# Side-chain replacements in a nanobody modelled against the MsrB domain

The target was the MsrB domain of peptide methionine sulfoxide reductase MsrA/MsrB from Helicobacter pylori.

Target sequence: DEVLKKKLTKLQYEVTQNKHTEKPFENEYYNKEEEGIYVDITTGEPLFSSADKYDSGCGWPSFSKPINKDVVKYEDDESLNRKRIEVLSRIGKAHLGHVFNDGPKELGGLRYCINSAALRFIPL

Starting nanobody (VHH), numbered sequentially rather than by an antibody scheme: QLQLVESGGGLVQAGGSLRLSCTASGSIGHAGWFRQGPGKEREFVAYIDGSDGDIYYADSVKGRFTISRDNAKNTLYLQMNSLKSEDTAVYYCAATGLRNVRNLVWGKGTRVTVSS

Structure prediction before any mutation:
Amino acid sequence: DEVLKKKLTKLQYEVTQNKHTEKPFENEYYNKEEEGIYVDITTGEPLFSSADKYDSGCGWPSFSKPINKDVVKYEDDESLNRKRIEVLSRIGKAHLGHVFNDGPKELGGLRYCINSAALRFIPL
Amino acid sequence: QLQLVESGGGLVQAGGSLRLSCTASGSIGHAGWFRQGPGKEREFVAYIDGSDGDIYYADSVKGRFTISRDNAKNTLYLQMNSLKSEDTAVYYCAATGLRNVRNLVWGKGTRVTVSS
């Protein structure tokens, strides 16, 4: 925890450790189109590929699936009388965001809505 | 295809209020207001996440602007209070449909001019 506070910006720490959601359309990767991978900012574990990233119009980076299914974990989130599914990184247990079932059907129907502050982009 | 038409823009004195409306041709999923001031890039103003109902504002308008919607009328609103000269811009409504969520669809914009 003290190592993470020293390593991470305040925003990165609040998002990954305290489940803060960053602002839509004012985050680093929501409109990024460069090829590469997105790793867990806390551990460097690869989580998402640019090949699975798409423009959802929702203000945060959106992916149709993780880079493989084992790198993320899921928890029910019923805060504010709403039922959402939280997505966490497997190794770092960092809060990443949520997954929804309103995504494009041809991509599998899922939309992984992920905070940029939980990720670091590594170009090809 | 979803179509969006903004209305309610105009000339208003600083400190005044204005209410923008955006009428959609169908049901709205995610939706928001954006603006483009003279010589500036388009920027986010206010947004409703259609999947969970959470509402977000740009820091420059928080506390002064209120986004709301009326799903029965397929209409999105922006109440703008305590207007400042820097709020002068063309305001755009943008939204997705309910399913197969992709790309925002944009209205043509409504001009707001705040005079001192």

All structures and changes in binding described here were predicted by computation, and none was measured.

1. H30N, in the binder's first complementarity-determining region (CDR1), raised predicted affinity over the starting design. His30 had rested against target Cys58 and formed a hydrogen bond with target Arg111. Asn30 bonded instead to the backbone of target Ser56 and lay against both Gly57 and Cys58, while binder Asn103 lost a hydrogen bond to target Asp55. An amide may fit this stretch of target loop more easily than an imidazole ring does. The variant became the running best.

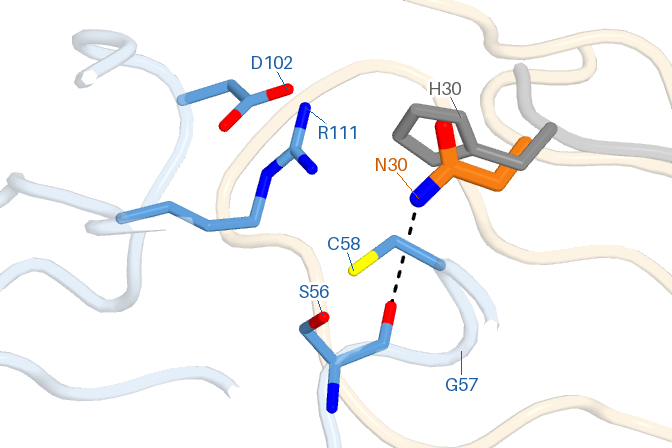
H30N, with the old side chain in gray, the new one in orange, and target Ser56, Gly57, Cys58, Asp102 and Arg111 in blue. These views use one predicted model apiece and draw its polar contacts as dashes; only those that persist from model to model count as bonds in the text.

2. With V101P, in CDR3, predicted binding was stronger. Val101 had contacted target Ser56 and Asp102 and shared a main-chain hydrogen bond with the latter. Pro101, which has no backbone NH to donate, lay against target Gly103 and Pro104 instead. Hydrogen bonds from binder Asn100 and Tyr47 to the target backbone also disappeared, while binder Asp52 gained contact with target Phe100. The rigid proline ring may have held CDR3 in a shape that fitted well enough to outweigh the lost bonds. V101P was carried forward with H30N.

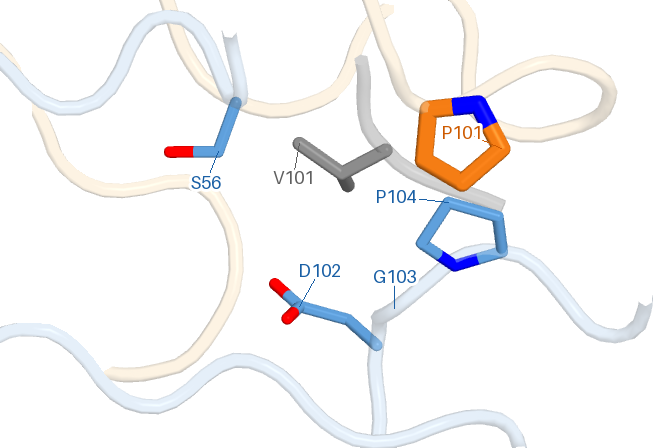
V101P beside target Ser56, Asp102, Gly103 and Pro104.

3. P101I, at the same CDR3 position, caused a large fall in predicted affinity. Ile101 left target Gly103 and Pro104 and took up valine's former contacts with Ser56 and Asp102, including the main-chain hydrogen bond. Elsewhere, binder Asn30 lost its bond to target Ser56, and binder Asp49 lost a salt bridge with target Arg111. Both branched side chains thus fared worse than proline, suggesting that loop shape mattered more here than the main-chain bond. Pro101 was retained.

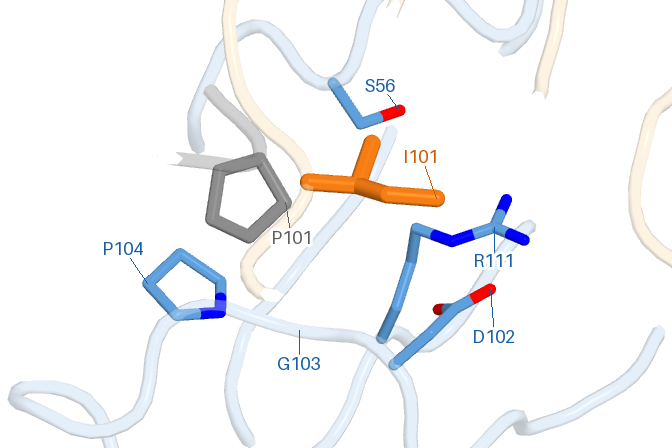
P101I with target Ser56, Asp102, Gly103, Pro104 and Arg111.

4. The predicted effect of L104A, near the end of CDR3, was strongly negative. In the running best, Leu104 lay against target Gly57 and its backbone formed a hydrogen bond with target Asp55. The alanine variant could not be placed reliably on the target, so its contacts offered no explanation. Because glycine has no side chain, a sizeable binder residue may be needed to cover the surface at Gly57, and a methyl group may have been too small. The replacement was discarded.

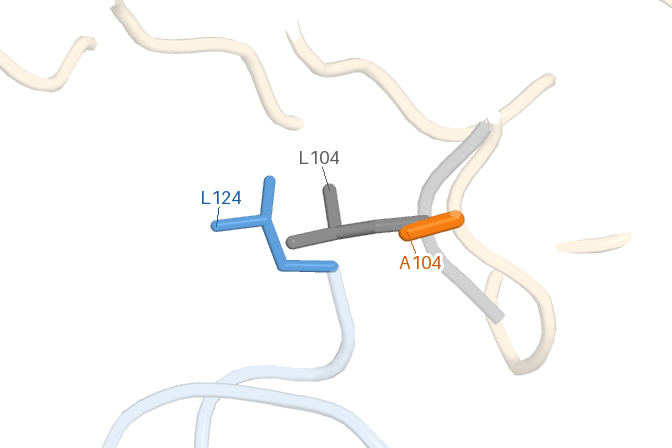
L104A, with the old binder superimposed on the new pose and target Leu124 drawn.

5. D49Q, in CDR2, made predicted binding much weaker. Asp49 had formed a salt bridge with target Arg111 while sitting near the like charge of target Asp102. Neutral Gln49 had neither interaction, and instead touched target Cys58 and Trp60 and bonded to the Cys58 backbone. Binder Tyr47 lost its packing against those same two residues. Relief from charge repulsion apparently did not make up for the missing salt bridge and the disturbed aromatic contacts. The running best kept Asp49.

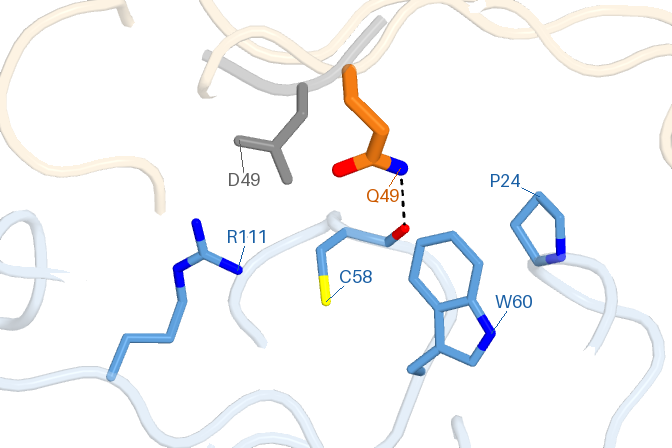
D49Q near target Pro24, Cys58, Trp60 and Arg111.

6. N30Q, in CDR1, left predicted affinity essentially unchanged. The longer Gln30 still lay against target Gly57 and Cys58, but its hydrogen bond went to target Asp102 rather than the Ser56 backbone. Binder Gly53 gained a backbone hydrogen bond with target Arg82, and CDR3 lost some contact with target Gly103 and Pro104. Either amide seemed able to cover the loop and find a polar partner. Asn30 stayed in the running best.

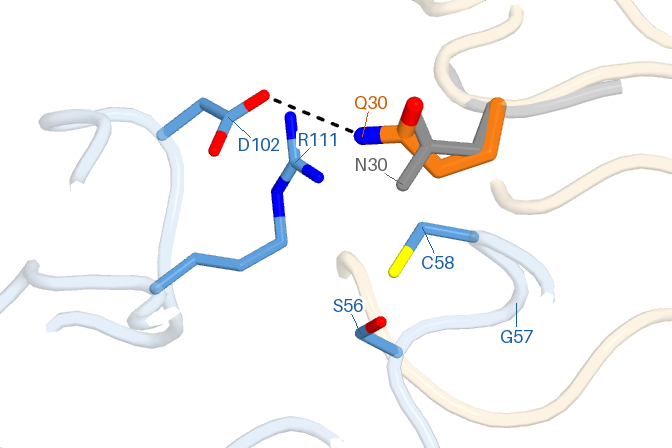
N30Q with target Ser56, Gly57, Cys58, Asp102 and Arg111.

7. After the CDR2 replacement D52Q, predicted affinity fell steeply. Asp52 had lain against the target strand residues Arg84 and Phe100 and formed a salt bridge with Arg84. Gln52 kept the Phe100 contact and a backbone bond to target Arg82, and added hydrogen bonds to target Arg82 and Asp102, but no longer engaged Arg84. The binder also shifted on the target, and its Asn30 and Phe44 lost contacts with target Cys58 and Phe25, respectively. The charge pair probably helped to fix the binder's position in a way that neutral hydrogen bonds could not. Asp52 was retained.

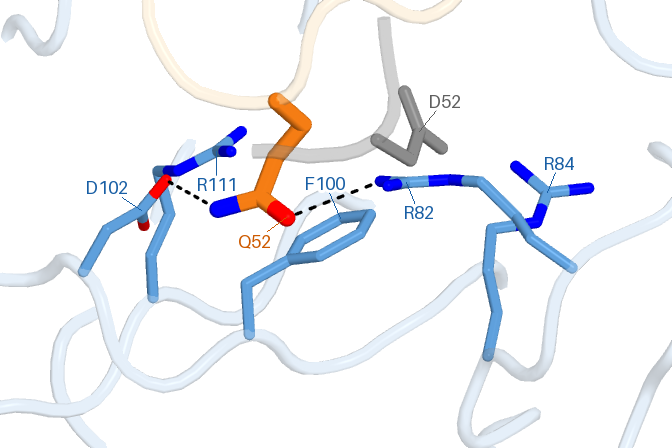
D52Q among target Arg82, Arg84, Phe100, Asp102 and Arg111.

8. R102V, in CDR3, had a large negative predicted effect. Binder Arg102 had contacted target Tyr54 and Pro104 and formed a salt bridge with target Glu106. Val102 preserved the packing but had no polar group to offer the glutamate, and binder Asn30 lost its contacts with target Ser56 and Cys58. Nonpolar contact alone therefore appeared insufficient at this position. The running best was unchanged.

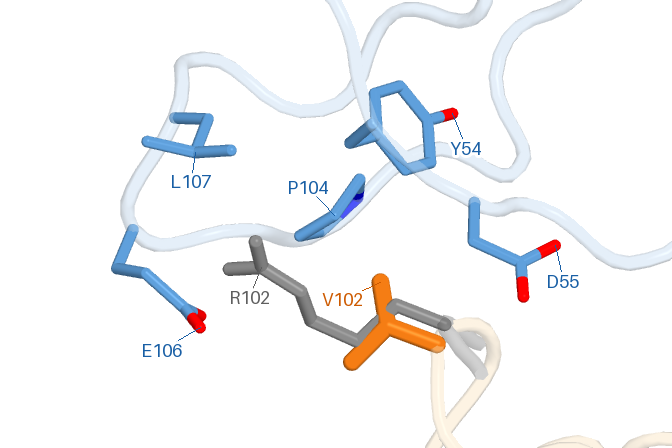
R102V beside target Tyr54, Asp55, Pro104, Glu106 and Leu107.

9. With L104Y, in CDR3, predicted binding was weaker. Tyr104 kept leucine's contact with target Gly57 and also reached target Phe25, but the backbone hydrogen bond to target Asp55 was gone. Binder Arg102 lost contact with target Tyr54, and binder Asp52 lost its backbone bond to target Arg82. The bulky, rigid ring may have reached Phe25 only at the cost of displacing the neighbouring main chain. The replacement was not kept.

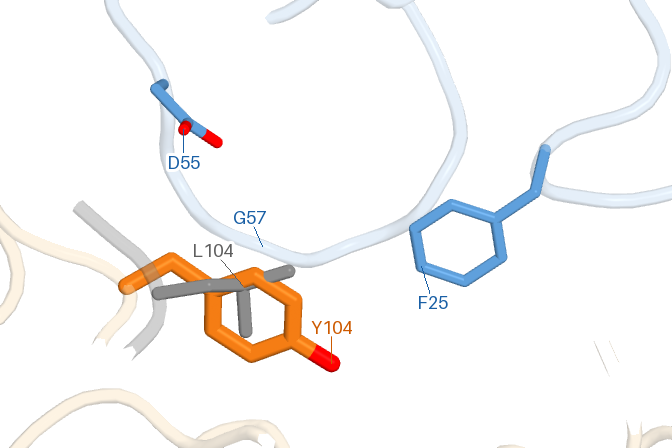
L104Y with target Phe25, Asp55 and Gly57.

10. Y56N, in the binder strand following the CDR2 loop, was about neutral in its predicted effect. Tyr56 had touched target Thr21, Pro24 and Trp60, and the smaller Asn56 still reached the last two. Binder Asp54 lost its salt bridges with target Arg82 and Arg84, while binder Asp49 no longer sat near the like charge of target Asp102. The aromatic ring seemed dispensable, although gains and losses elsewhere may have offset each other. Tyr56 remained in the running best.

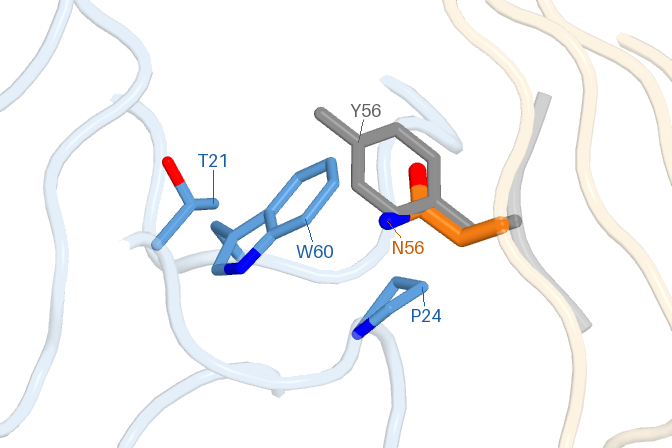
Y56N near target Thr21, Pro24 and Trp60.

11. S51W, in the CDR2 loop, lowered predicted affinity. Ser51 had touched only target Phe100, whereas Trp51 extended across target Phe100, Asn101 and Asp102. At the same time, binder Asp52 lost its packing against target Arg84, and binder Pro101 lost contact with target Gly103. The added surface was largely polar and probably a poor match for an indole ring, whose bulk may also have loosened nearby contacts. Ser51 was retained.

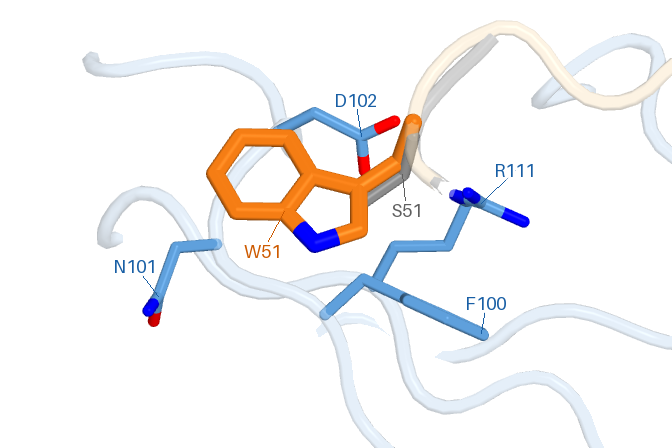
S51W beside target Phe100, Asn101, Asp102 and Arg111.

12. For D49E, in CDR2, predicted binding was far weaker. Glutamate preserved the charge with which Asp49 had paired with target Arg111, adding only a methylene group. No dependable model of the complex emerged, so the loss could not be traced to particular contacts. Taken with D49Q, the result suggested that the site had little room for a longer side chain, whether charged or neutral. The running best again kept Asp49.

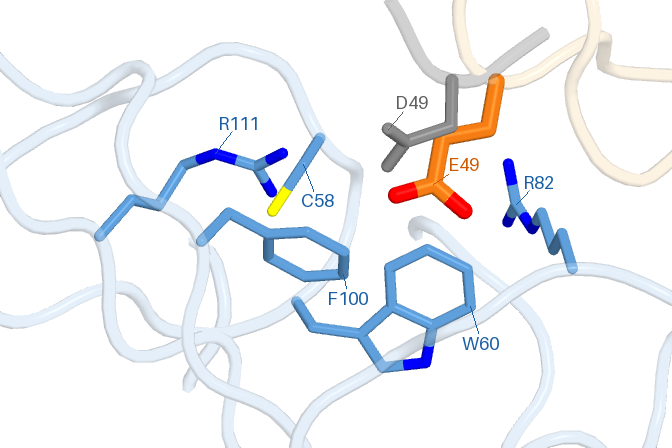
D49E with target Cys58, Trp60, Arg82, Phe100 and Arg111.

13. The predicted effect of Y47L, in the binder strand leading into the CDR2 loop, was large and negative. Tyr47 had spanned target Phe25, Cys58 and Trp60, while Leu47 reached only Phe25 and Cys58. Binder Asp52 also lost its salt bridge with target Arg84 and its packing against Arg84 and Phe100. A broad, flat ring probably suited this aromatic patch better than a branched aliphatic group, and may have helped to position CDR2. The replacement was discarded.

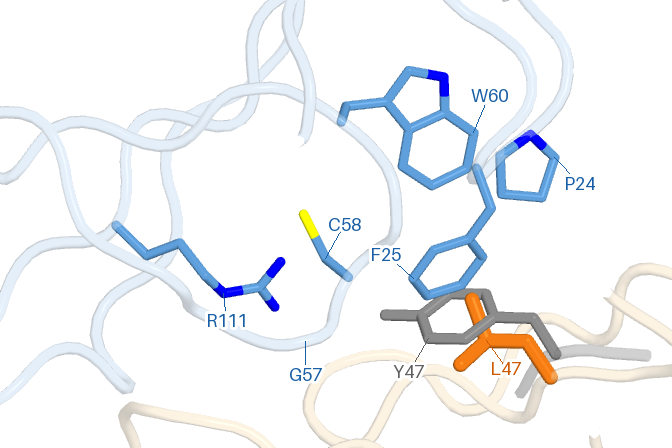
Y47L among target Pro24, Phe25, Gly57, Cys58, Trp60 and Arg111.

14. D54R reversed a charge in CDR2 and left predicted binding about the same. Asp54 had formed salt bridges with target Arg82 and Arg84. Arg54 instead lay against target Leu80 and Arg84, despite the positive charge of the latter. The salt bridges at this position may have contributed little, as is common for pairs open to solvent, or the new packing may have compensated for them. Asp54 stayed in the running best.

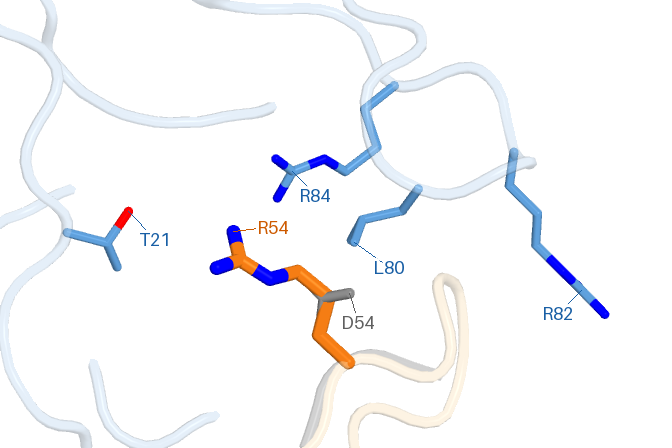
D54R with target Thr21, Leu80, Arg82 and Arg84.

15. With R102Q, in CDR3, predicted affinity fell. Gln102 maintained the contacts with target Tyr54 and Pro104, but a neutral hydrogen bond replaced the salt bridge with target Glu106. Binder Asn30 also lost contact with target Cys58. The fall was smaller than for R102V, and the order of arginine, glutamine and valine was consistent with Glu106 preferring a positive partner to a neutral donor, and either to a nonpolar group. Arg102 was retained.

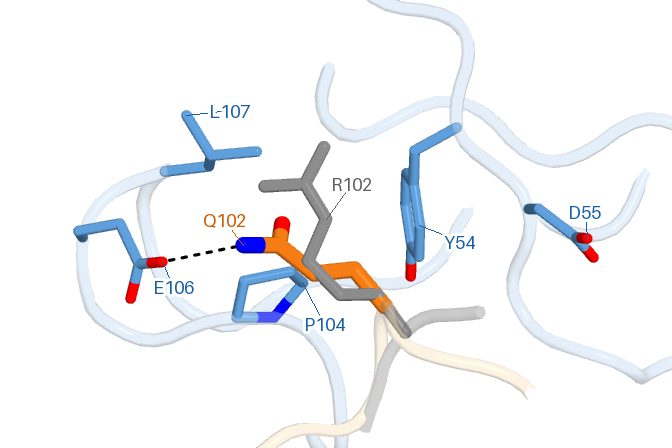
R102Q near target Tyr54, Asp55, Pro104, Glu106 and Leu107.

16. L104M, in CDR3, had a positive predicted effect. Met104 kept both of leucine's interactions, the contact with target Gly57 and the backbone hydrogen bond to target Asp55, and also reached target Phe25. Elsewhere, binder Asp52 gained packing against target Arg82. Tyrosine had reached Phe25 too, but without the Asp55 bond, so the flexibility of unbranched methionine may have allowed both at once. The variant became the running best, adding L104M to H30N/V101P.

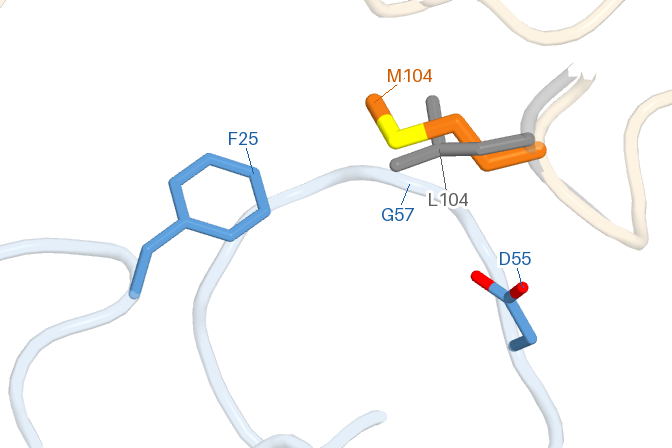
L104M beside target Phe25, Asp55 and Gly57.

17. D54A, in CDR2, produced no appreciable change in predicted affinity. Ala54 gave up the aspartate's salt bridges with target Arg82 and Arg84 and only grazed target Leu80 and Arg82, while binder Tyr56 lost contact with target Thr21. Acidic, basic and small nonpolar residues had now performed alike at position 54, which suggested that its salt bridges added little overall. The replacement was not carried forward.

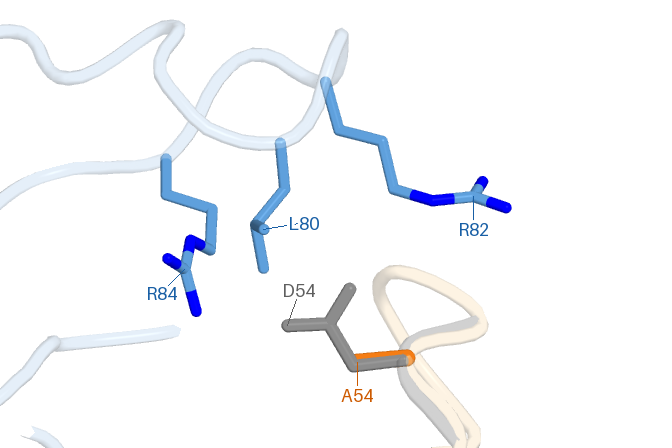
D54A with target Leu80, Arg82 and Arg84.

The best design overall was H30N/V101P/L104M. Its predicted binding was much stronger than that of the starting nanobody, and its interface was modelled with confidence.

Final sequence: QLQLVESGGGLVQAGGSLRLSCTASGSIGNAGWFRQGPGKEREFVAYIDGSDGDIYYADSVKGRFTISRDNAKNTLYLQMNSLKSEDTAVYYCAATGLRNPRNMVWGKGTRVTVSS

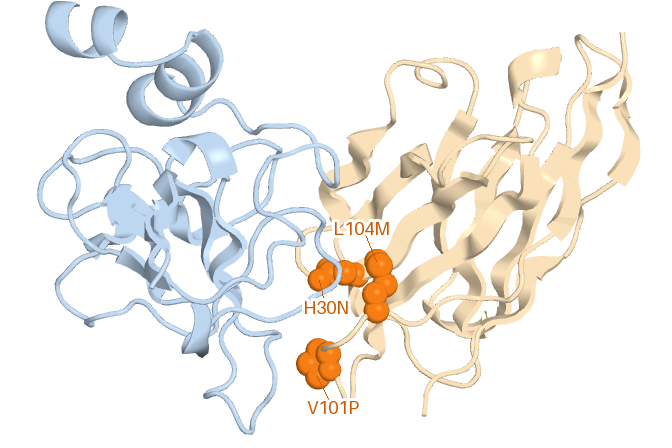
The whole final complex, with the target in pale blue, the binder in pale orange and the side chains of H30N/V101P/L104M as orange spheres.

Against this target, the predictions favored a binder that covered the patch formed by Phe25, Gly57, Cys58 and Trp60. The preferred binder residues were an aromatic tyrosine at 47, a long and flexible methionine at 104, and an amide, either asparagine or glutamine, at 30. At binder position 101, proline lying against target Gly103 and Pro104 was favored over valine or isoleucine, even though both of those made a main-chain hydrogen bond that proline lacked.

The predictions also favored specific charge pairs: a short aspartate at binder position 49 for target Arg111, an aspartate at 52 for target Arg84, and an arginine at 102 for target Glu106. Not every salt bridge appeared to matter, since binder position 54 tolerated both removal and reversal of its charge. Position 56 likewise accepted a smaller polar residue. The binder changes to avoid, on these predictions, were removing the charge at 49, 52 or 102, lengthening the side chain at 49, exchanging the ring at 47 for leucine, shortening 104 to alanine, and placing a bulky aromatic group at 51 or 104.